The binder covers a largely hydrophobic surface of a bacterial RiboL-PSP-HEPN domain-containing protein, made of helices and an extended loop that runs between them.

Target sequence: MNSNQSNNSKFYDEFQSGINKIISQTNNDEFHNKLYYSNVISLMEKYLYDLFINKISSDRNALVTLGTLNKFSNVSLKIPYLLHNKVEDFIINAMKNIVWHRLNDIDVFYKKVLRIQFNLNRNILNVLKIRHDIVHRNGFDLDGNMIEITDQKLETCIDLIIRFISDIDEKYQALQK

The starting design is a 75-residue minibinder: SLIADFLELLRDLYDAGAVPADGTITLDELRELAKNPDVAHFFEGFSDSELRDAYAIVAVASASNSSSSSDDDDN

The binder's first and third helices meet the target around L77, I79 and V87, while binder G23 and I25 form backbone hydrogen bonds with target I79 and L77. All structures and outcomes here are computed predictions, with nothing measured in a lab. Every replacement is in the binder, and each trial starts from, and is compared with, the best design so far.

## Trial 1: Charge and an aromatic ring

What does L2→E/V60→F do?

Result: The pair is predicted to diminish binding sharply. In helix 1, E2 forms a salt bridge with target R60, which leucine only grazed. In helix 3, however, valine sat among target L66, F72 and I91, and phenylalanine meets N70 and M95 instead. The ring is probably too big for that hydrophobic recess.

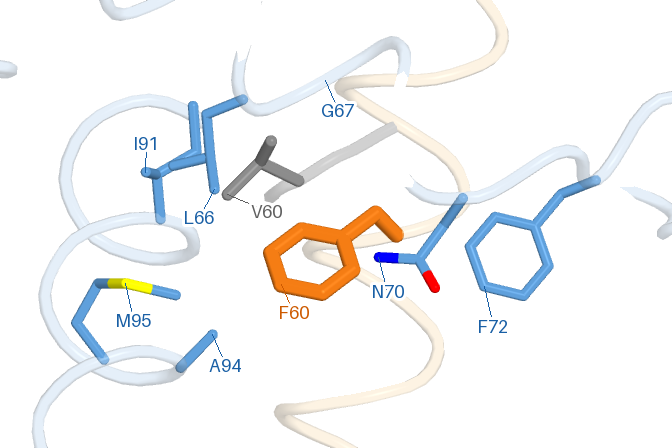
V60→F near target L66, N70, F72, I91 and M95, with the old side chain gray, the new one orange and target residues blue. Throughout, dashed lines are the polar contacts of just the one model drawn; a bond that most other predictions lack is treated as absent in the text.

## Trial 2: Two glutamates and a valine

How does L7→E/I25→E/I57→V fare?

Result: Binding is predicted to diminish greatly, and the variant cannot be placed reliably on the target. Binder L7 had touched target V87, I25 had touched L77 and I79, and I57 had touched R60, L63 and V64. Putting two charges against hydrophobic side chains is the likely problem, though valine's shorter reach may contribute.

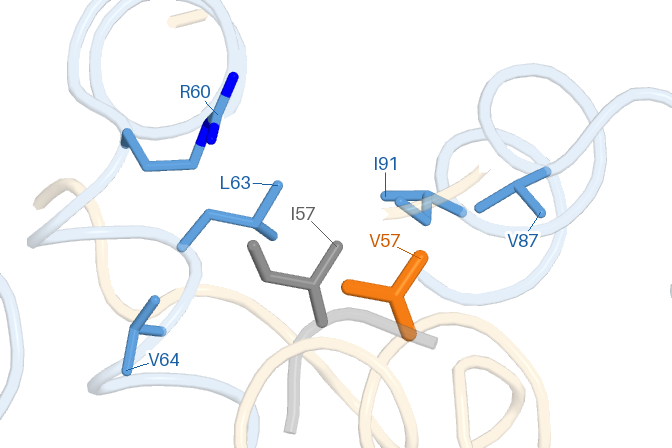
I57→V, overlaid on the earlier design's pose, with target R60, L63 and V64.

## Trial 3: Neighbors in helix 3

What happens with V58→L/A59→Q?

Result: These replacements are predicted to boost binding, and both are carried forward. L58 retains valine's contacts with target L77 and L82 and also reaches V87. Where alanine hardly met the target loop, Q59 hydrogen-bonds to the backbone of S73 and V75, although binder Y55 loses its own bond to V75. Both the extra packing and the amide's bonds could help.

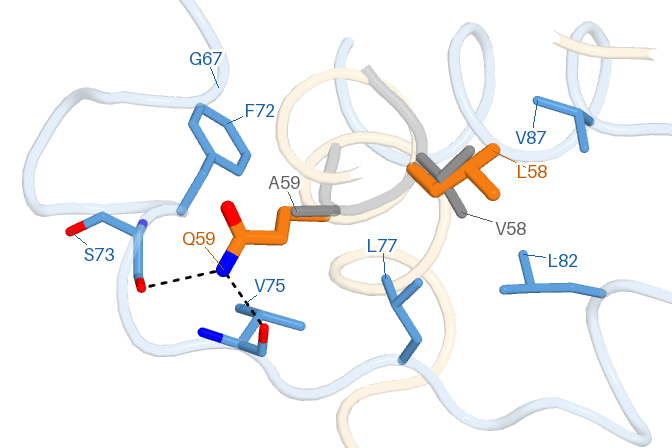
V58→L/A59→Q with target S73, V75, L77, L82 and V87.

## Trial 4: Two phenylalanines

What is the effect of Y14→F/G23→F?

Result: The combination is predicted to diminish binding. Binder F23 touches target P80, but glycine's backbone hydrogen bond with I79 is gone. In helix 1, F14 loses tyrosine's contacts with target I79 and P80. Glycine permits backbone angles that other residues resist, so replacing it may distort the binder's loop.

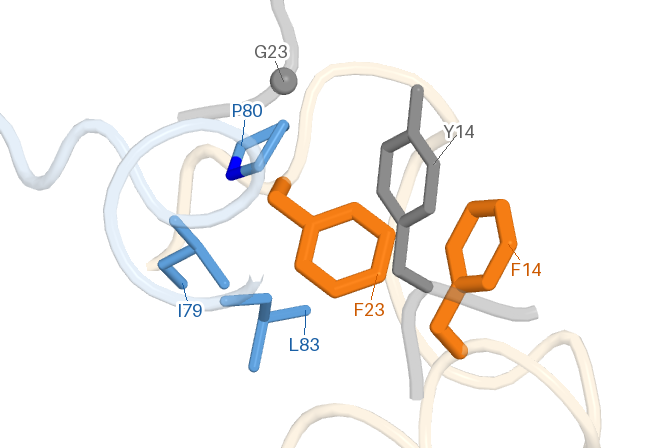
Y14→F/G23→F beside target I79, P80 and L83.

## Trial 5: Around target I79

Where does L10→Y/V19→T lead?

Result: It is predicted to diminish binding. Y10 touches target I79 as leucine did, but the more polar T19 gives up valine's contact there. Binder R11 and Y14 also lose their hold on the target. Despite new contacts elsewhere, the cluster around I79 appears loosened, perhaps by tyrosine's bulk.

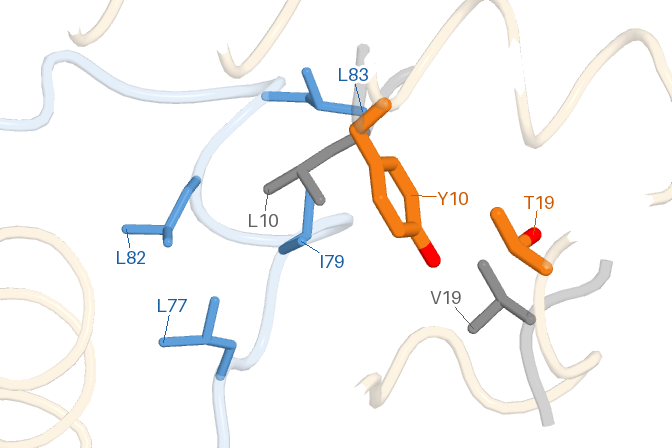
L10→Y/V19→T with target L77, I79, L82 and L83.

## Trial 6: Three hydrophobic side chains

What comes of R11→F/A61→V/A63→I?

Result: The trio is predicted to diminish binding severely. In helix 1, F11 adds target I79 and L82 to arginine's contact with L83. V61 presses on target F90 and I91, which alanine only brushed, and I63 stays against F72. Meanwhile, binder I57, Q59 and S64 each lose a contact, suggesting that the added bulk shifts helix 3.

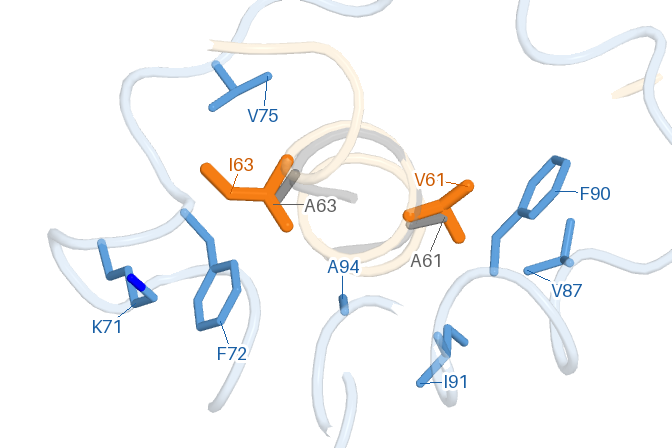
A61→V/A63→I near target F72, F90 and I91.

## Trial 7: Three separate sites

How does the design respond to I25→L/L27→Q/N65→A?

Result: Binding is predicted to get a boost, and all three replacements stay. L25 preserves the backbone bond with target L77 and the contact with I79, while position 27 in helix 2 remains off the interface. At the end of helix 3, A65 touches target K78 as well as asparagine's partner, Y81. Binder R11 and S62 gain hydrogen bonds to the backbone of target L83 and K78, respectively. The binder seems to seat better, though no single replacement can be credited.

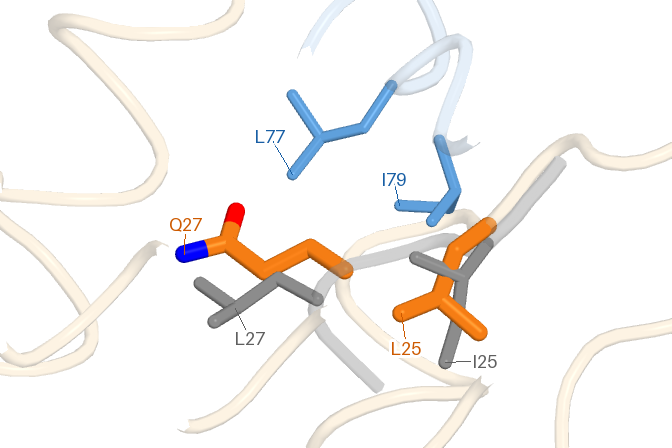
I25→L/L27→Q with target L77 and I79.

## Trial 8: Serine and phenylalanine

What does T26→S/Y55→F change?

Result: This pair is predicted to boost binding and joins the best design so far. Loop position 26 still skims target S76, and F55 lies against L77 as tyrosine did. The tyrosine hydroxyl had already lost its bond to the target, so it may have been dispensable. Binder L10 and S64 gain contacts with target L77 and N93, but the replaced residues' own contacts do not explain the improvement.

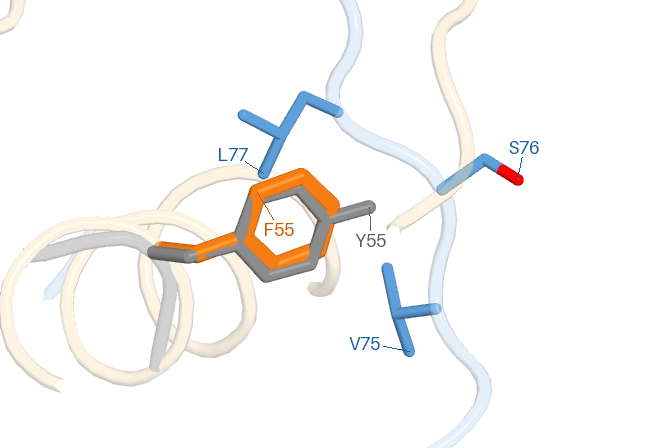
Y55→F beside target V75, S76 and L77.

## Trial 9: The tail

What about S69→I/D72→A?

Result: Predicted binding is essentially unchanged, and the pair is not kept. Neither original residue in the binder's tail contacts the target consistently. I69 only brushes target N97 and A72 finds no partner, so there seems little to gain or lose.

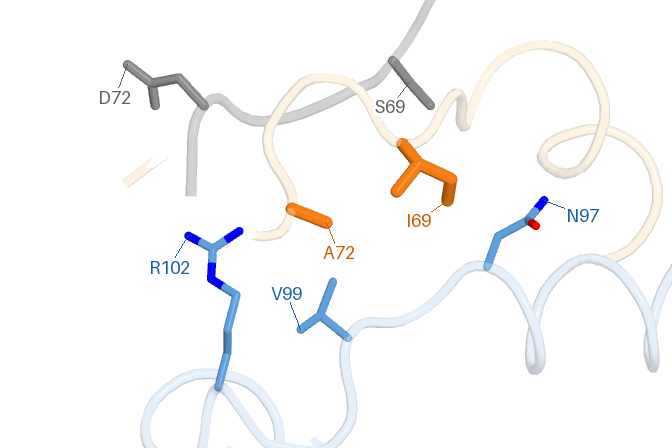
S69→I/D72→A, with the old binder overlaid on the new pose, near target N97, V99 and R102.

## Trial 10: Branching, charge and size

How does L7→I/S26→K/F55→L perform?

Result: The set is predicted to diminish binding. Each new binder residue keeps its predecessor's partners: I7 meets target L82 and V87, K26 skims S76, and L55 touches L77. Some contacts appear elsewhere, but binder L58 leaves target L77 and S62 loses a hydrogen bond to K78. The smaller residue at 55 may support this loop less well.

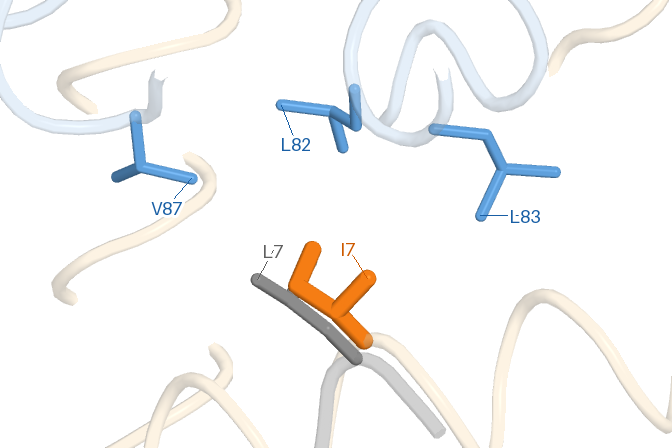
L7→I with target L82, L83 and V87.

## Trial 11: Two hydroxyls

What follows from Y14→F/S66→A?

Result: Binding is predicted to hold about level, so neither replacement is adopted. F14 retains tyrosine's contacts with target I79, P80 and L83, and A66, like serine, just grazes K78. The ring seems sufficient at 14. That points to G23→F as the problem in trial 4, although the surrounding design has since changed.

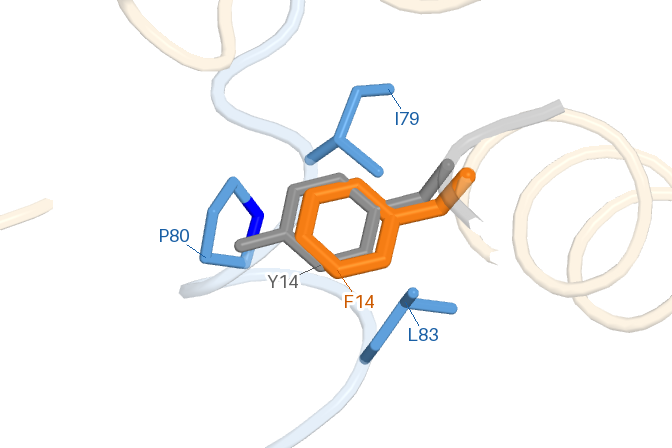
Y14→F against target I79, P80 and L83.

## Trial 12: Rings near the target loop

What happens with L10→Y/S62→F?

Result: Together they are predicted to diminish binding drastically, leaving no dependable model of the complex. Binder L10 had rested on target L77 and I79, while S62 touched L77 and hydrogen-bonded with K78. Two rigid rings may crowd this region. Both trials with Y10 fare worse, though neither tests it alone.

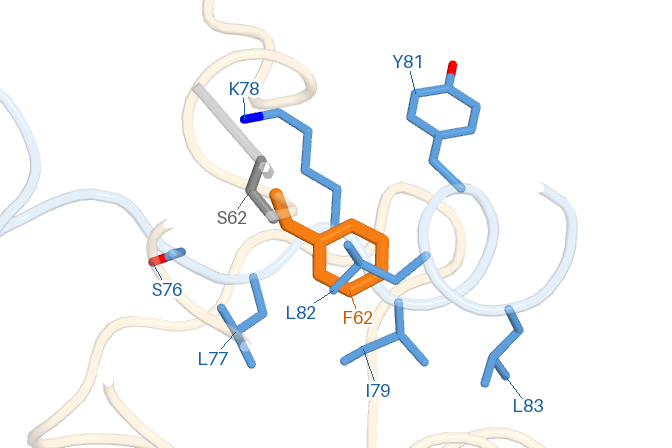
S62→F, overlaid on the earlier design's pose, with target L77, K78, Y81 and L82.

## Trial 13: Helix 3 and the tail

What is the effect of Q59→I/A61→L/D71→M?

Result: Binding is predicted to diminish steeply. I59 touches target G67, V75, S76 and L77, but cannot make glutamine's side-chain hydrogen bonds. L61 presses on target V87, F90 and I91, while binder V60 loses I91 and S64 loses its bond to F90. Position 71 stays off the interface. As in trial 6, enlarging A61 may displace the helix.

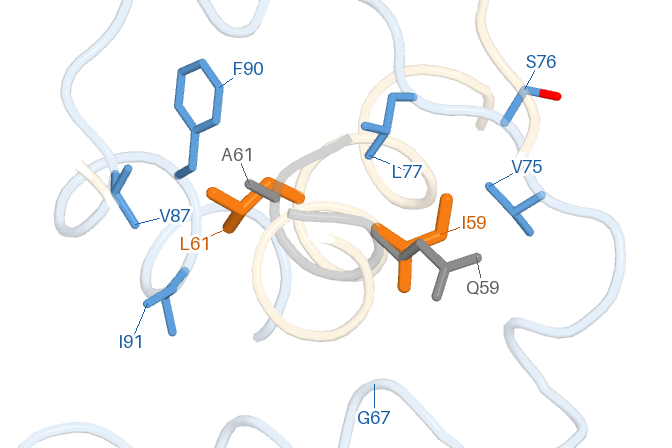
Q59→I/A61→L with target V75, L77, V87, F90 and I91.

## Trial 14: Alanine and methionine

Where does L2→A/S62→M lead?

Result: It is predicted to leave binding about the same and is set aside. A2 has little of leucine's contact with target R60. M62 trades serine's hydrogen bonds for packing against target V75, L77, K78 and L82, while three helix 1 contacts disappear. Gains and losses may cancel, and position 62 apparently has room for a flexible side chain.

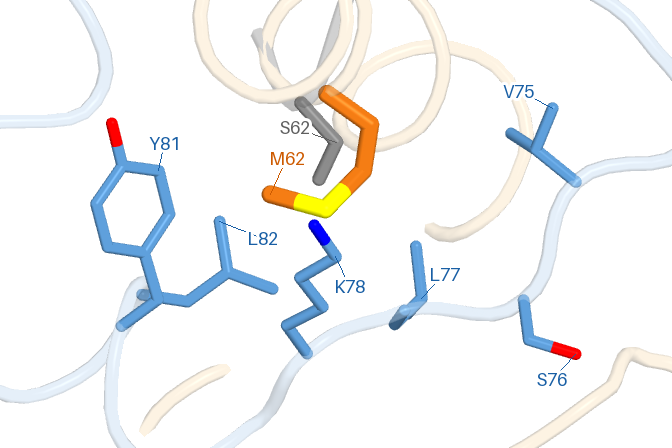
S62→M among target V75, L77, K78 and L82.

## Trial 15: Valine and arginine

How does F55→V/Q59→R fare?

Result: These replacements are predicted to diminish binding. V55 scarcely reaches target L77, and binder L58 again loses that contact. R59 adds packing on target F72 and keeps the hydrogen bond to S73, but drops the one to V75. Either change could loosen the grip on the loop.

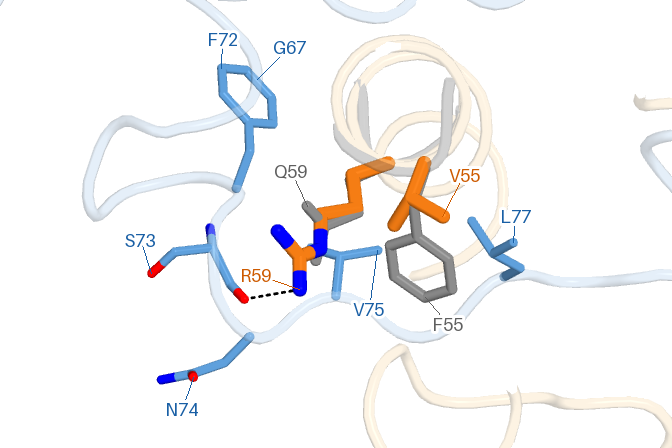
F55→V/Q59→R with target F72, S73, V75 and L77.

## What this target wants

The best design overall comes from trial 8 and carries I25→L/T26→S/L27→Q/Y55→F/V58→L/A59→Q/N65→A. Its interface is modelled with confidence, and it is predicted to bind far better than the start.

Final sequence: SLIADFLELLRDLYDAGAVPADGTLSQDELRELAKNPDVAHFFEGFSDSELRDAFAILQVASASASSSSSDDDDN

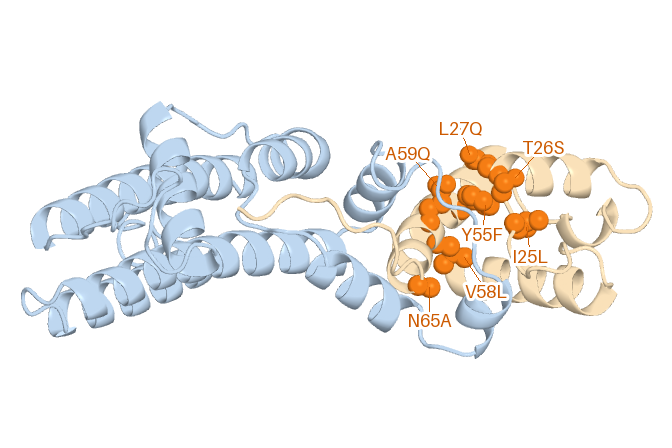
The final complex, with the target pale blue, the binder pale orange and side chains that differ from the start as orange spheres.

Because replacements came in groups, preferences at single positions are inferences. The predictions favor hydrophobic cover for target L77, I79, L82 and V87: leucines at binder positions 7, 10, 25 and 58, valine at 19, and aromatic rings at 14 and 55. Binder I57 and a compact V60 cover the adjoining target helix.

They also favor hydrogen bonds to the target's exposed backbone. Binder G23 and L25 pair with target I79 and L77, and Q59 reaches S73 and V75. Binder S62 bonds with target K78, though methionine appears tolerated there.

The predictions argue against charges at binder positions 7 and 25, large rings at 10, 23, 60 and 62, enlarging A61 and shrinking F55. Extra hydrophobic bulk seems to help only where there is room for it without disturbing the neighboring contacts.